Client: What surface does this minibinder cover on its target, bacterial 6,7-dimethyl-8-ribityllumazine synthase?

Target: MTSPKLLEGEVSARGRRIAIIAARFNDFIVASLLKGALGAWVERGGAASELAVVRVPGAFELPVAARRLAASGRYDALVALGCVIRGDTPHFEYVAGECARGLQLASLETGVPIAFGVLTVDSVEQALERAATTAGNKGGAAMESALEMAGLMARL

Starting binder: GKPIARFTLKEIREAIIDYFGDREPEKKEQMLEILQRYIKTGDPKLEEILKMFLEAYPGWEYEIEIIN

Computed backbone of the complex, before any changes:
Amino acid sequence: MTSPKLLEGEVSARGRRIAIIAARFNDFIVASLLKGALGAWVERGGAASELAVVRVPGAFELPVAARRLAASGRYDALVALGCVIRGDTPHFEYVAGECARGLQLASLETGVPIAFGVLTVDSVEQALERAATTAGNKGGAAMESALEMAGLMARL
Amino acid sequence: GKPIARFTLKEIREAIIDYFGDREPEKKEQMLEILQRYIKTGDPKLEEILKMFLEAYPGWEYEIEIIN
Repeated sequence: MTSPKLLEGEVSARGRRIAIIAARFNDFIVASLLKGALGAWVERGGAASELAVVRVPGAFELPVAARRLAASGRYDALVALGCVIRGDTPHFEYVAGECARGLQLASLETGVPIAFGVLTVDSVEQALERAATTAGNKGGAAMESALEMAGLMARL
Repeated sequence: GKPIARFTLKEIREAIIDYFGDREPEKKEQMLEILQRYIKTGDPKLEEILKMFLEAYPGWEYEIEIIN
């Protein structure tokens, strides 16, 4: 045996069932993350009409919506998009932390990958830099991770 | 191609003020500061940031052009 068995997911939208859950709060940022995620989906062979997009009020609501969607059996992976900027609430760390923890719990409980495209930043400028449509858009990166994980999970 | 939406610097300032209103004064001030730095420097990174904000405002179906 000359090398280990390698199991990797193909980053492909073909035949994949994906839902995006996008928070409405800070939509001037989240809209760009969503644009990036849609762009990555189409670039990887997805039809825009086949992608589900779910809107929720804010990042705190992302985990409960993701849990419901993941448990439905309808999706191979999910993409969670949101933006929390320091100063939005005196409970900034709680919102960011509980969002991340809740999404991970939903993923572990259901076995459905949930890609984390939620920005937790100190300023509007930081948020805009990470939501830039040039290389490095965090929404697009989250979609690519979701597609890769969907492909990997189908092989495991 | 995408249709072009053109914004003067005055129109960008007005869009920022309108979008954030009185409810989000810190974000409004941060975006106005970005605009002022762009006016002073012409920095292409700041131009991209302003265009991204403006795309959210009229929607992503437009290509944005900033005019002086």

Consultant: A mostly helical patch, where the target's hydrophobic Phe28, Val124 and Leu128 are bordered by charged Lys35, Asp88 and Glu125. All structures here are computer models, and the effects on binding are predicted from them, not measured. Each mutant is compared with the baseline, the best design so far.

Client: What does R37V do in the binder's second helix?

Consultant: Arg37 forms a salt bridge with target Glu125. The mutant scores below the baseline, so arginine stays. Valine cannot pair with that charge, a plausible cost, but the modelled pose is too uncertain to describe its contacts.

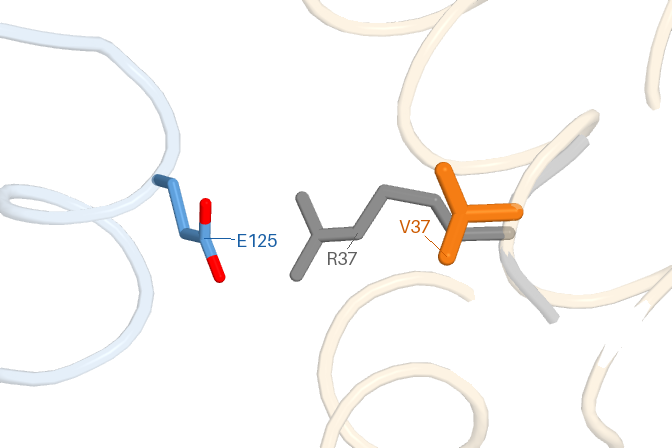
R37V beside target Glu125, with the old side chain gray, the new one orange and the target blue. The close-ups each come from a single predicted structure, whose polar contacts are dashed; the text goes by what most predictions agree on, which may be fewer bonds.

Client: And K2R, in a loop?

Consultant: Lys2 lies near another positive charge, target Lys35. Predicted affinity is about unchanged, and lysine is kept. Arginine presumably preserves any repulsion.

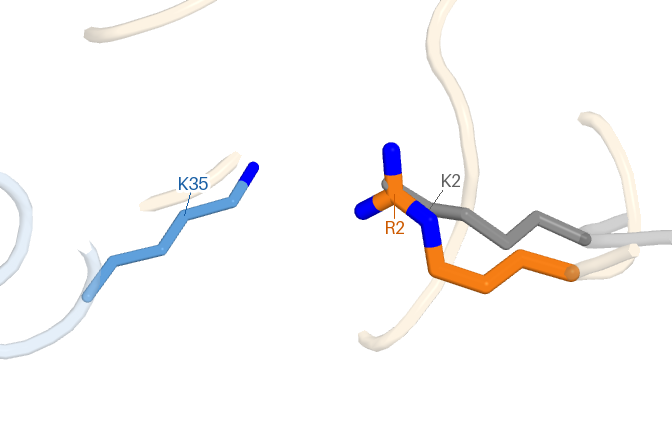
K2R with target Lys35.

Client: What about A56F, in the third helix?

Consultant: Ala56 rests against target Phe28. This mutation is expected to enhance affinity and joins the baseline. Phe56 reaches target Asp27, Phe28 and Ala31, probably filling space alanine leaves empty. Binder Lys27 also gains contact with Phe28, while binder Tyr19 loses its hydrogen bond to that residue's backbone, and binder Glu24 no longer lies near the like-charged target Asp88.

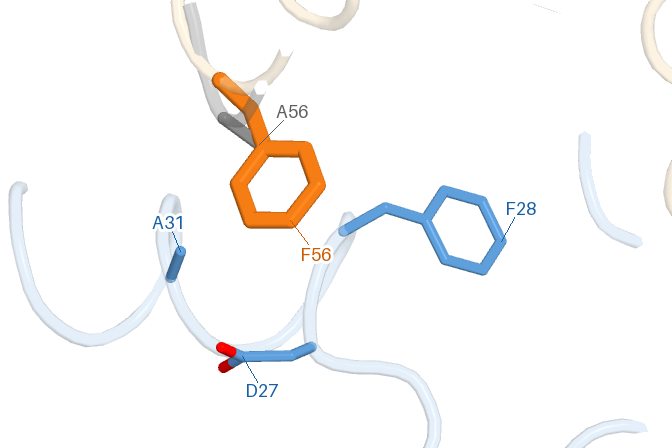
A56F with target Asp27, Phe28 and Ala31.

Client: How does I49L fare, in the same helix?

Consultant: Ile49 touches target Leu128. The mutant scores above the baseline and replaces it. Leucine meets both Leu128 and Glu129 on the target, suggesting that its different branching fits this surface better.

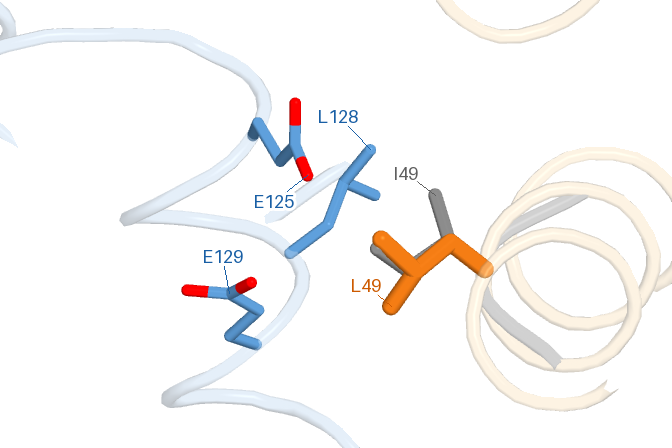
I49L with target Glu125, Leu128 and Glu129.

Client: And M52Q, one turn along?

Consultant: Met52 lies across target Ser32, Leu128, Ala131 and Ala132. The mutant scores about level, so methionine remains. Of those, glutamine keeps only Leu128, but adds a hydrogen bond to its backbone, which may offset the lost packing.

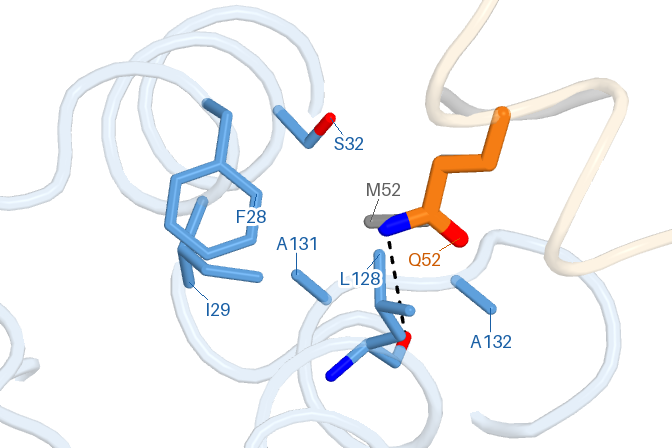
M52Q with target residues including Ser32, Leu128, Ala131 and Ala132.

Client: What happens with I34N, in the second helix?

Consultant: Ile34 packs against target Glu125. This mutant scores far below the baseline and is dropped. Asparagine only grazes target Glu125 and Leu128. Even glutamate offers a nonpolar stem, which isoleucine probably covers much better than a polar amide does.

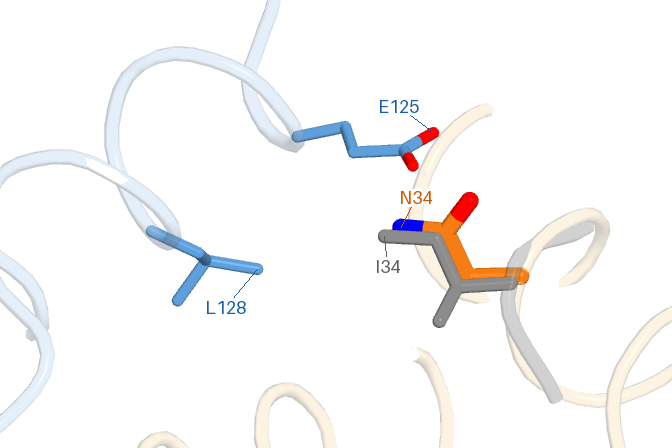
I34N with target Glu125 and Leu128.

Client: And E33Y next door?

Consultant: Glu33 sits near target Glu125, both negatively charged. The mutation is expected to reduce affinity and is left out. Tyrosine removes that pairing but finds no stable partner on the target; the contacts do not explain the decline.

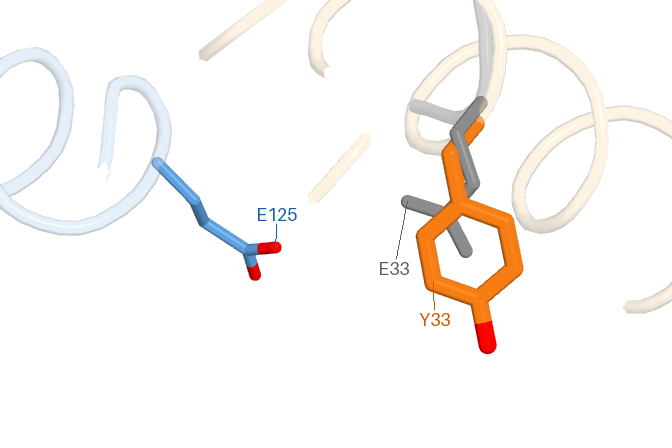
E33Y with target Glu125.

Client: What about F20E, in the first helix?

Consultant: Phe20 leans on target Phe28. The mutant scores below the baseline, which stands. Glutamate makes no lasting target contact. Binder Tyr19 gains a hydrogen bond to target Asp27, and binder Asp22 meets target Phe25, but these apparently cannot replace the aromatic packing.

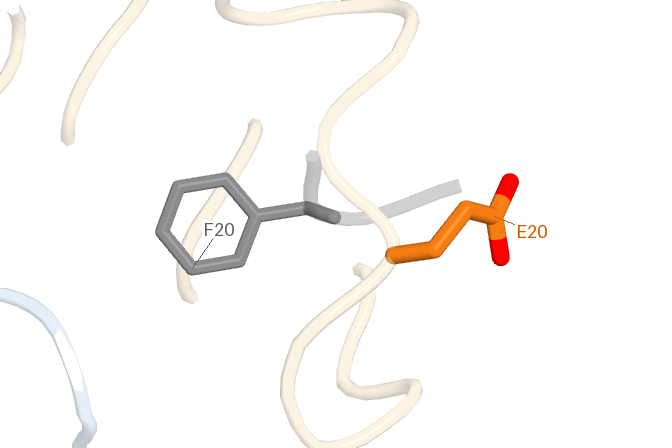
F20E, with the old binder overlaid on the new pose and no target residue near enough to draw.

Client: How do Y19F and F56L do together?

Consultant: Tyr19, in the first helix, touches target Phe28, while Phe56 spans target Asp27, Phe28 and Ala31. The pair is expected to reduce affinity, and neither is kept. Both new residues touch only Phe28, although binder Trp60 gains target Leu34, Lys35 and Leu38. Leucine's smaller reach may be responsible, but this mutant cannot separate the two mutations.

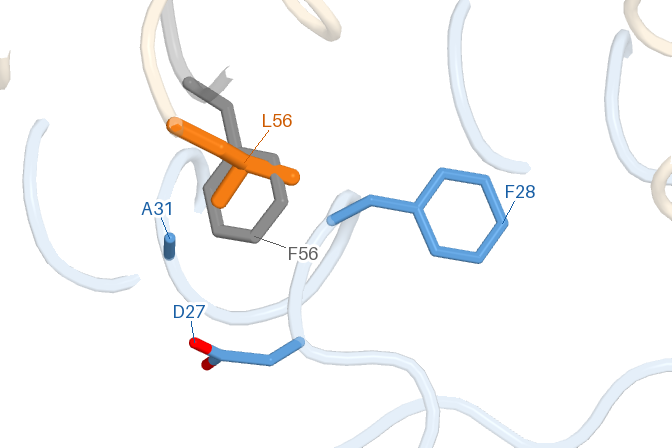
F56L with target Asp27, Phe28 and Ala31.

Client: And L49R?

Consultant: Leu49 contacts target Leu128 and Glu129. A large reduction in affinity is expected, so leucine stays. Arginine touches the same residues without forming a salt bridge, while binder Met31 loses target Leu128 and binder Met52 loses target Ser32. A long, charged side chain probably unsettles the packing around it.

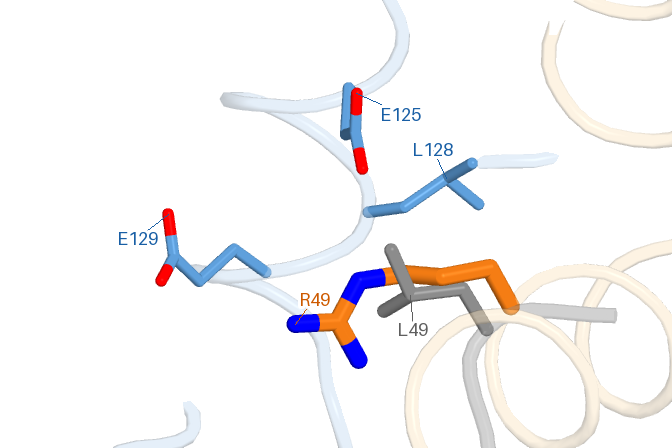
L49R with target Glu125, Leu128 and Glu129.

Client: What about Y19D with F56Y?

Consultant: Both existing rings touch target Phe28, and Phe56 also meets target Asp27 and Ala31. The combination scores below the baseline and is set aside. Tyr56 keeps those contacts and hydrogen-bonds to Asp27, whereas Asp19 has no steady hold on the target. Losing the ring at binder position 19 may outweigh the new bond, though neither mutation is isolated.

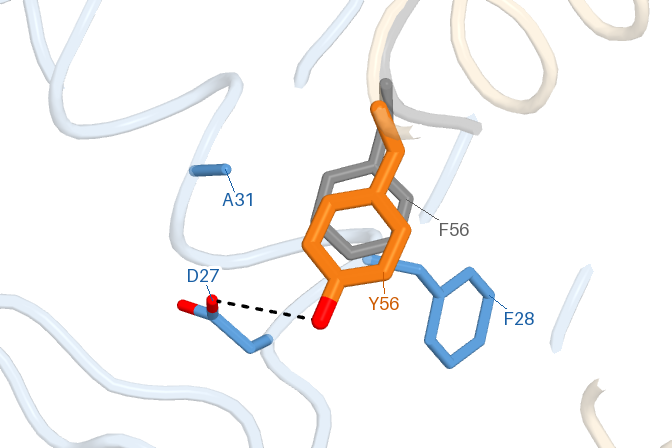
F56Y with target Asp27, Phe28 and Ala31.

Client: What does K27L do in the second helix?

Consultant: Lys27 hydrogen-bonds to target Asn26, forms a salt bridge with target Asp88 and lies against target Val124. The mutation is expected to reduce affinity, so lysine remains. Leucine touches target Ile85, Asp88 and Val124, but that packing seems a poor trade for the polar bonds.

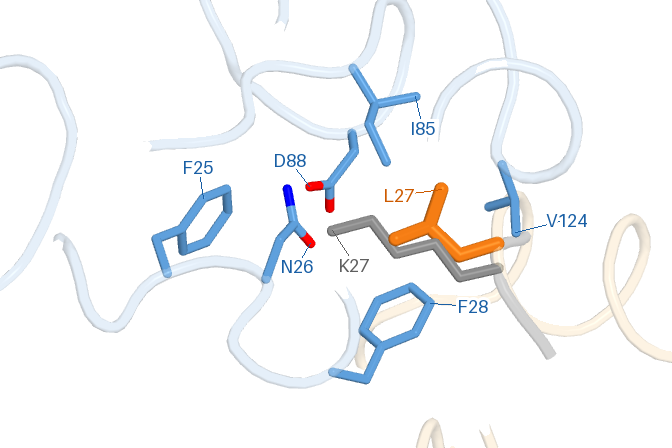
K27L with target residues including Asn26, Ile85, Asp88 and Val124.

Client: And Q30E, a turn further on?

Consultant: Gln30 rests on target Val124 and hydrogen-bonds to its backbone. Glutamate scores below glutamine and is not adopted. Both interactions survive, so the cost may come from placing a negative charge near target Glu125.

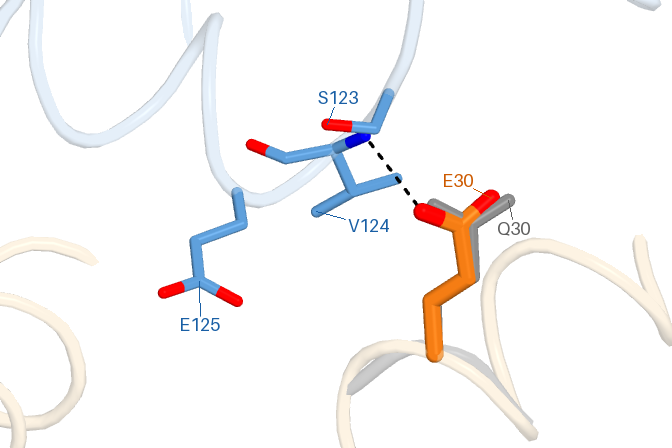
Q30E with target Ser123, Val124 and Glu125.

Client: How does E33G compare?

Consultant: Glu33, again, lies near target Glu125. This mutant scores on a par with the baseline, which is retained. Like tyrosine, glycine has no persistent target contact, and neither suggests that simply removing this charge helps.

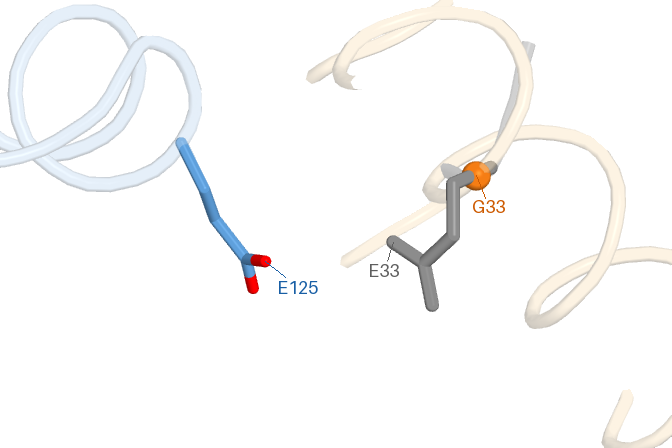
E33G with target Glu125.

Client: What about E26N with W60G?

Consultant: In the baseline, neither Glu26 in the second helix nor Trp60 in a loop touches the target consistently. The pair scores above the baseline, and both are carried forward. The new residues make no steady contacts either. Binder Lys2 is no longer close to target Lys35, which might ease repulsion, but the contacts offer no firm explanation, and neither mutation can be credited alone.

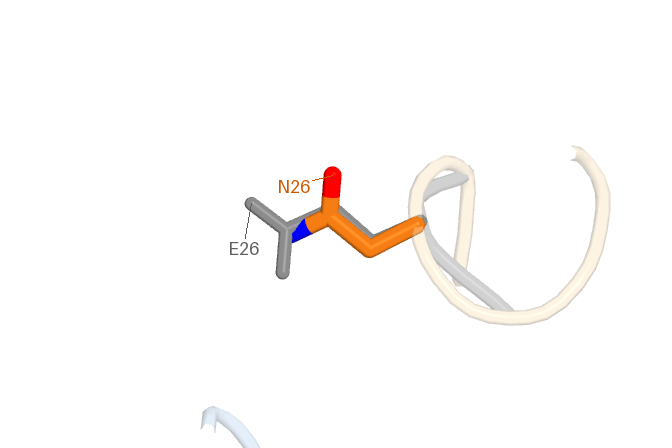
E26N, with no target residue near enough to draw.

Client: And Y19F by itself?

Consultant: Tyr19 sits against target Phe28. Little change in affinity is expected, and tyrosine stays. Phenylalanine keeps the contact, so the hydroxyl looks dispensable. That points to F56L as the likelier liability in the earlier pair, although the baseline has since changed.

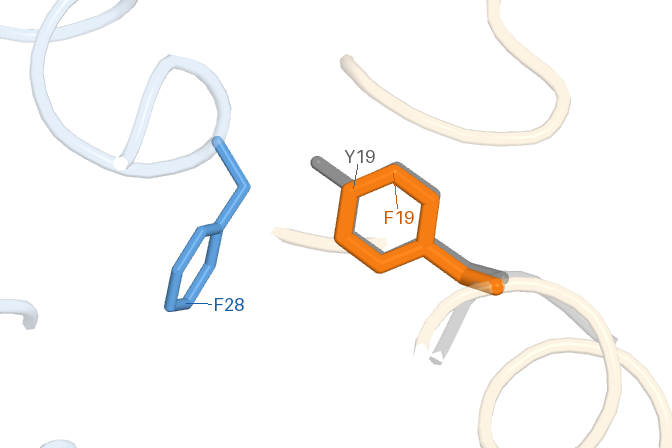
Y19F with target Phe28.

Client: What does E48N do in the third helix?

Consultant: Glu48 touches target Thr134 and hydrogen-bonds to it. The mutant scores about the same, leaving the baseline as it is. Asparagine loses the packing but keeps the bond, which may be all this position needs.

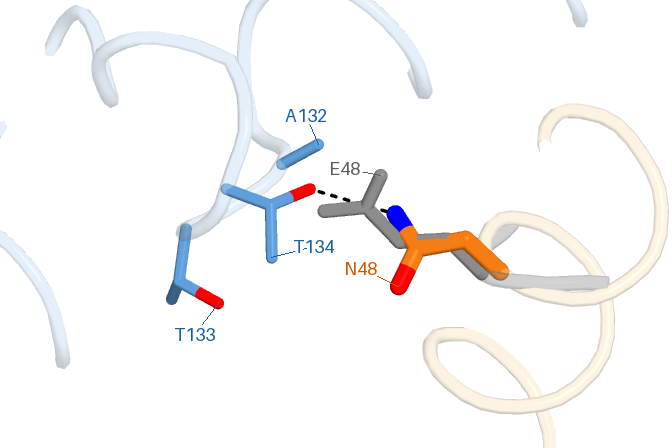
E48N with target Ala132, Thr133 and Thr134.

Client: Which design comes out best overall?

Consultant: The one carrying E26N, I49L, A56F and W60G. It scores far above the start, and its interface is predicted with confidence.

Its sequence: GKPIARFTLKEIREAIIDYFGDREPNKKEQMLEILQRYIKTGDPKLEELLKMFLEFYPGGEYEIEIIN

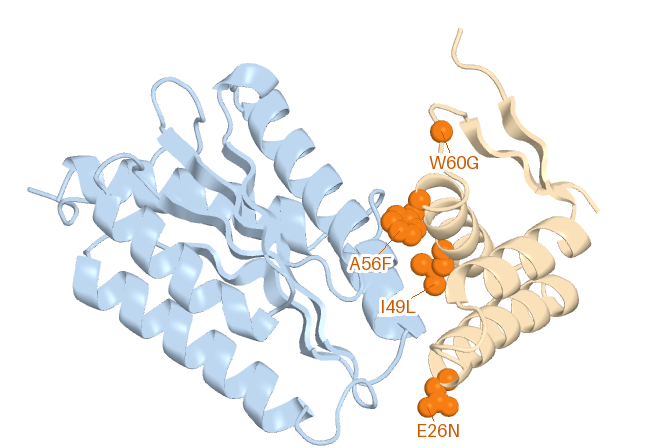
The whole final complex, with the target pale blue, the binder pale orange and side chains that differ from the start as orange spheres.

Client: So what does this target want from a binder?

Consultant: The predictions favor aromatic rings around target Phe28, supplied by binder Tyr19, Phe20, Phe53 and Phe56. Position 19 accepts tyrosine or phenylalanine, while 56 prefers phenylalanine to alanine and probably to leucine. They also favor nonpolar packing along the target stretch from Val124 to Ala132, through binder Met31, Ile34, Leu49 and Met52, with glutamine tolerated at 52.

Around that core, the favored binder has polar partners: Lys27 for target Asn26 and Asp88, neutral Gln30 for the backbone of target Val124, Arg37 for target Glu125, and glutamate or asparagine at 48 for target Thr134. Binder Glu55 pairs with target Lys35, though its importance, like that of Met31 and Phe53, is inferred from contacts alone.

The predictions argue most strongly against polar asparagine at binder position 34 and charged arginine at 49. They also discourage acids at 20 and 30, tyrosine at 33, and trading the salt bridges at 27 and 37 for hydrophobic side chains.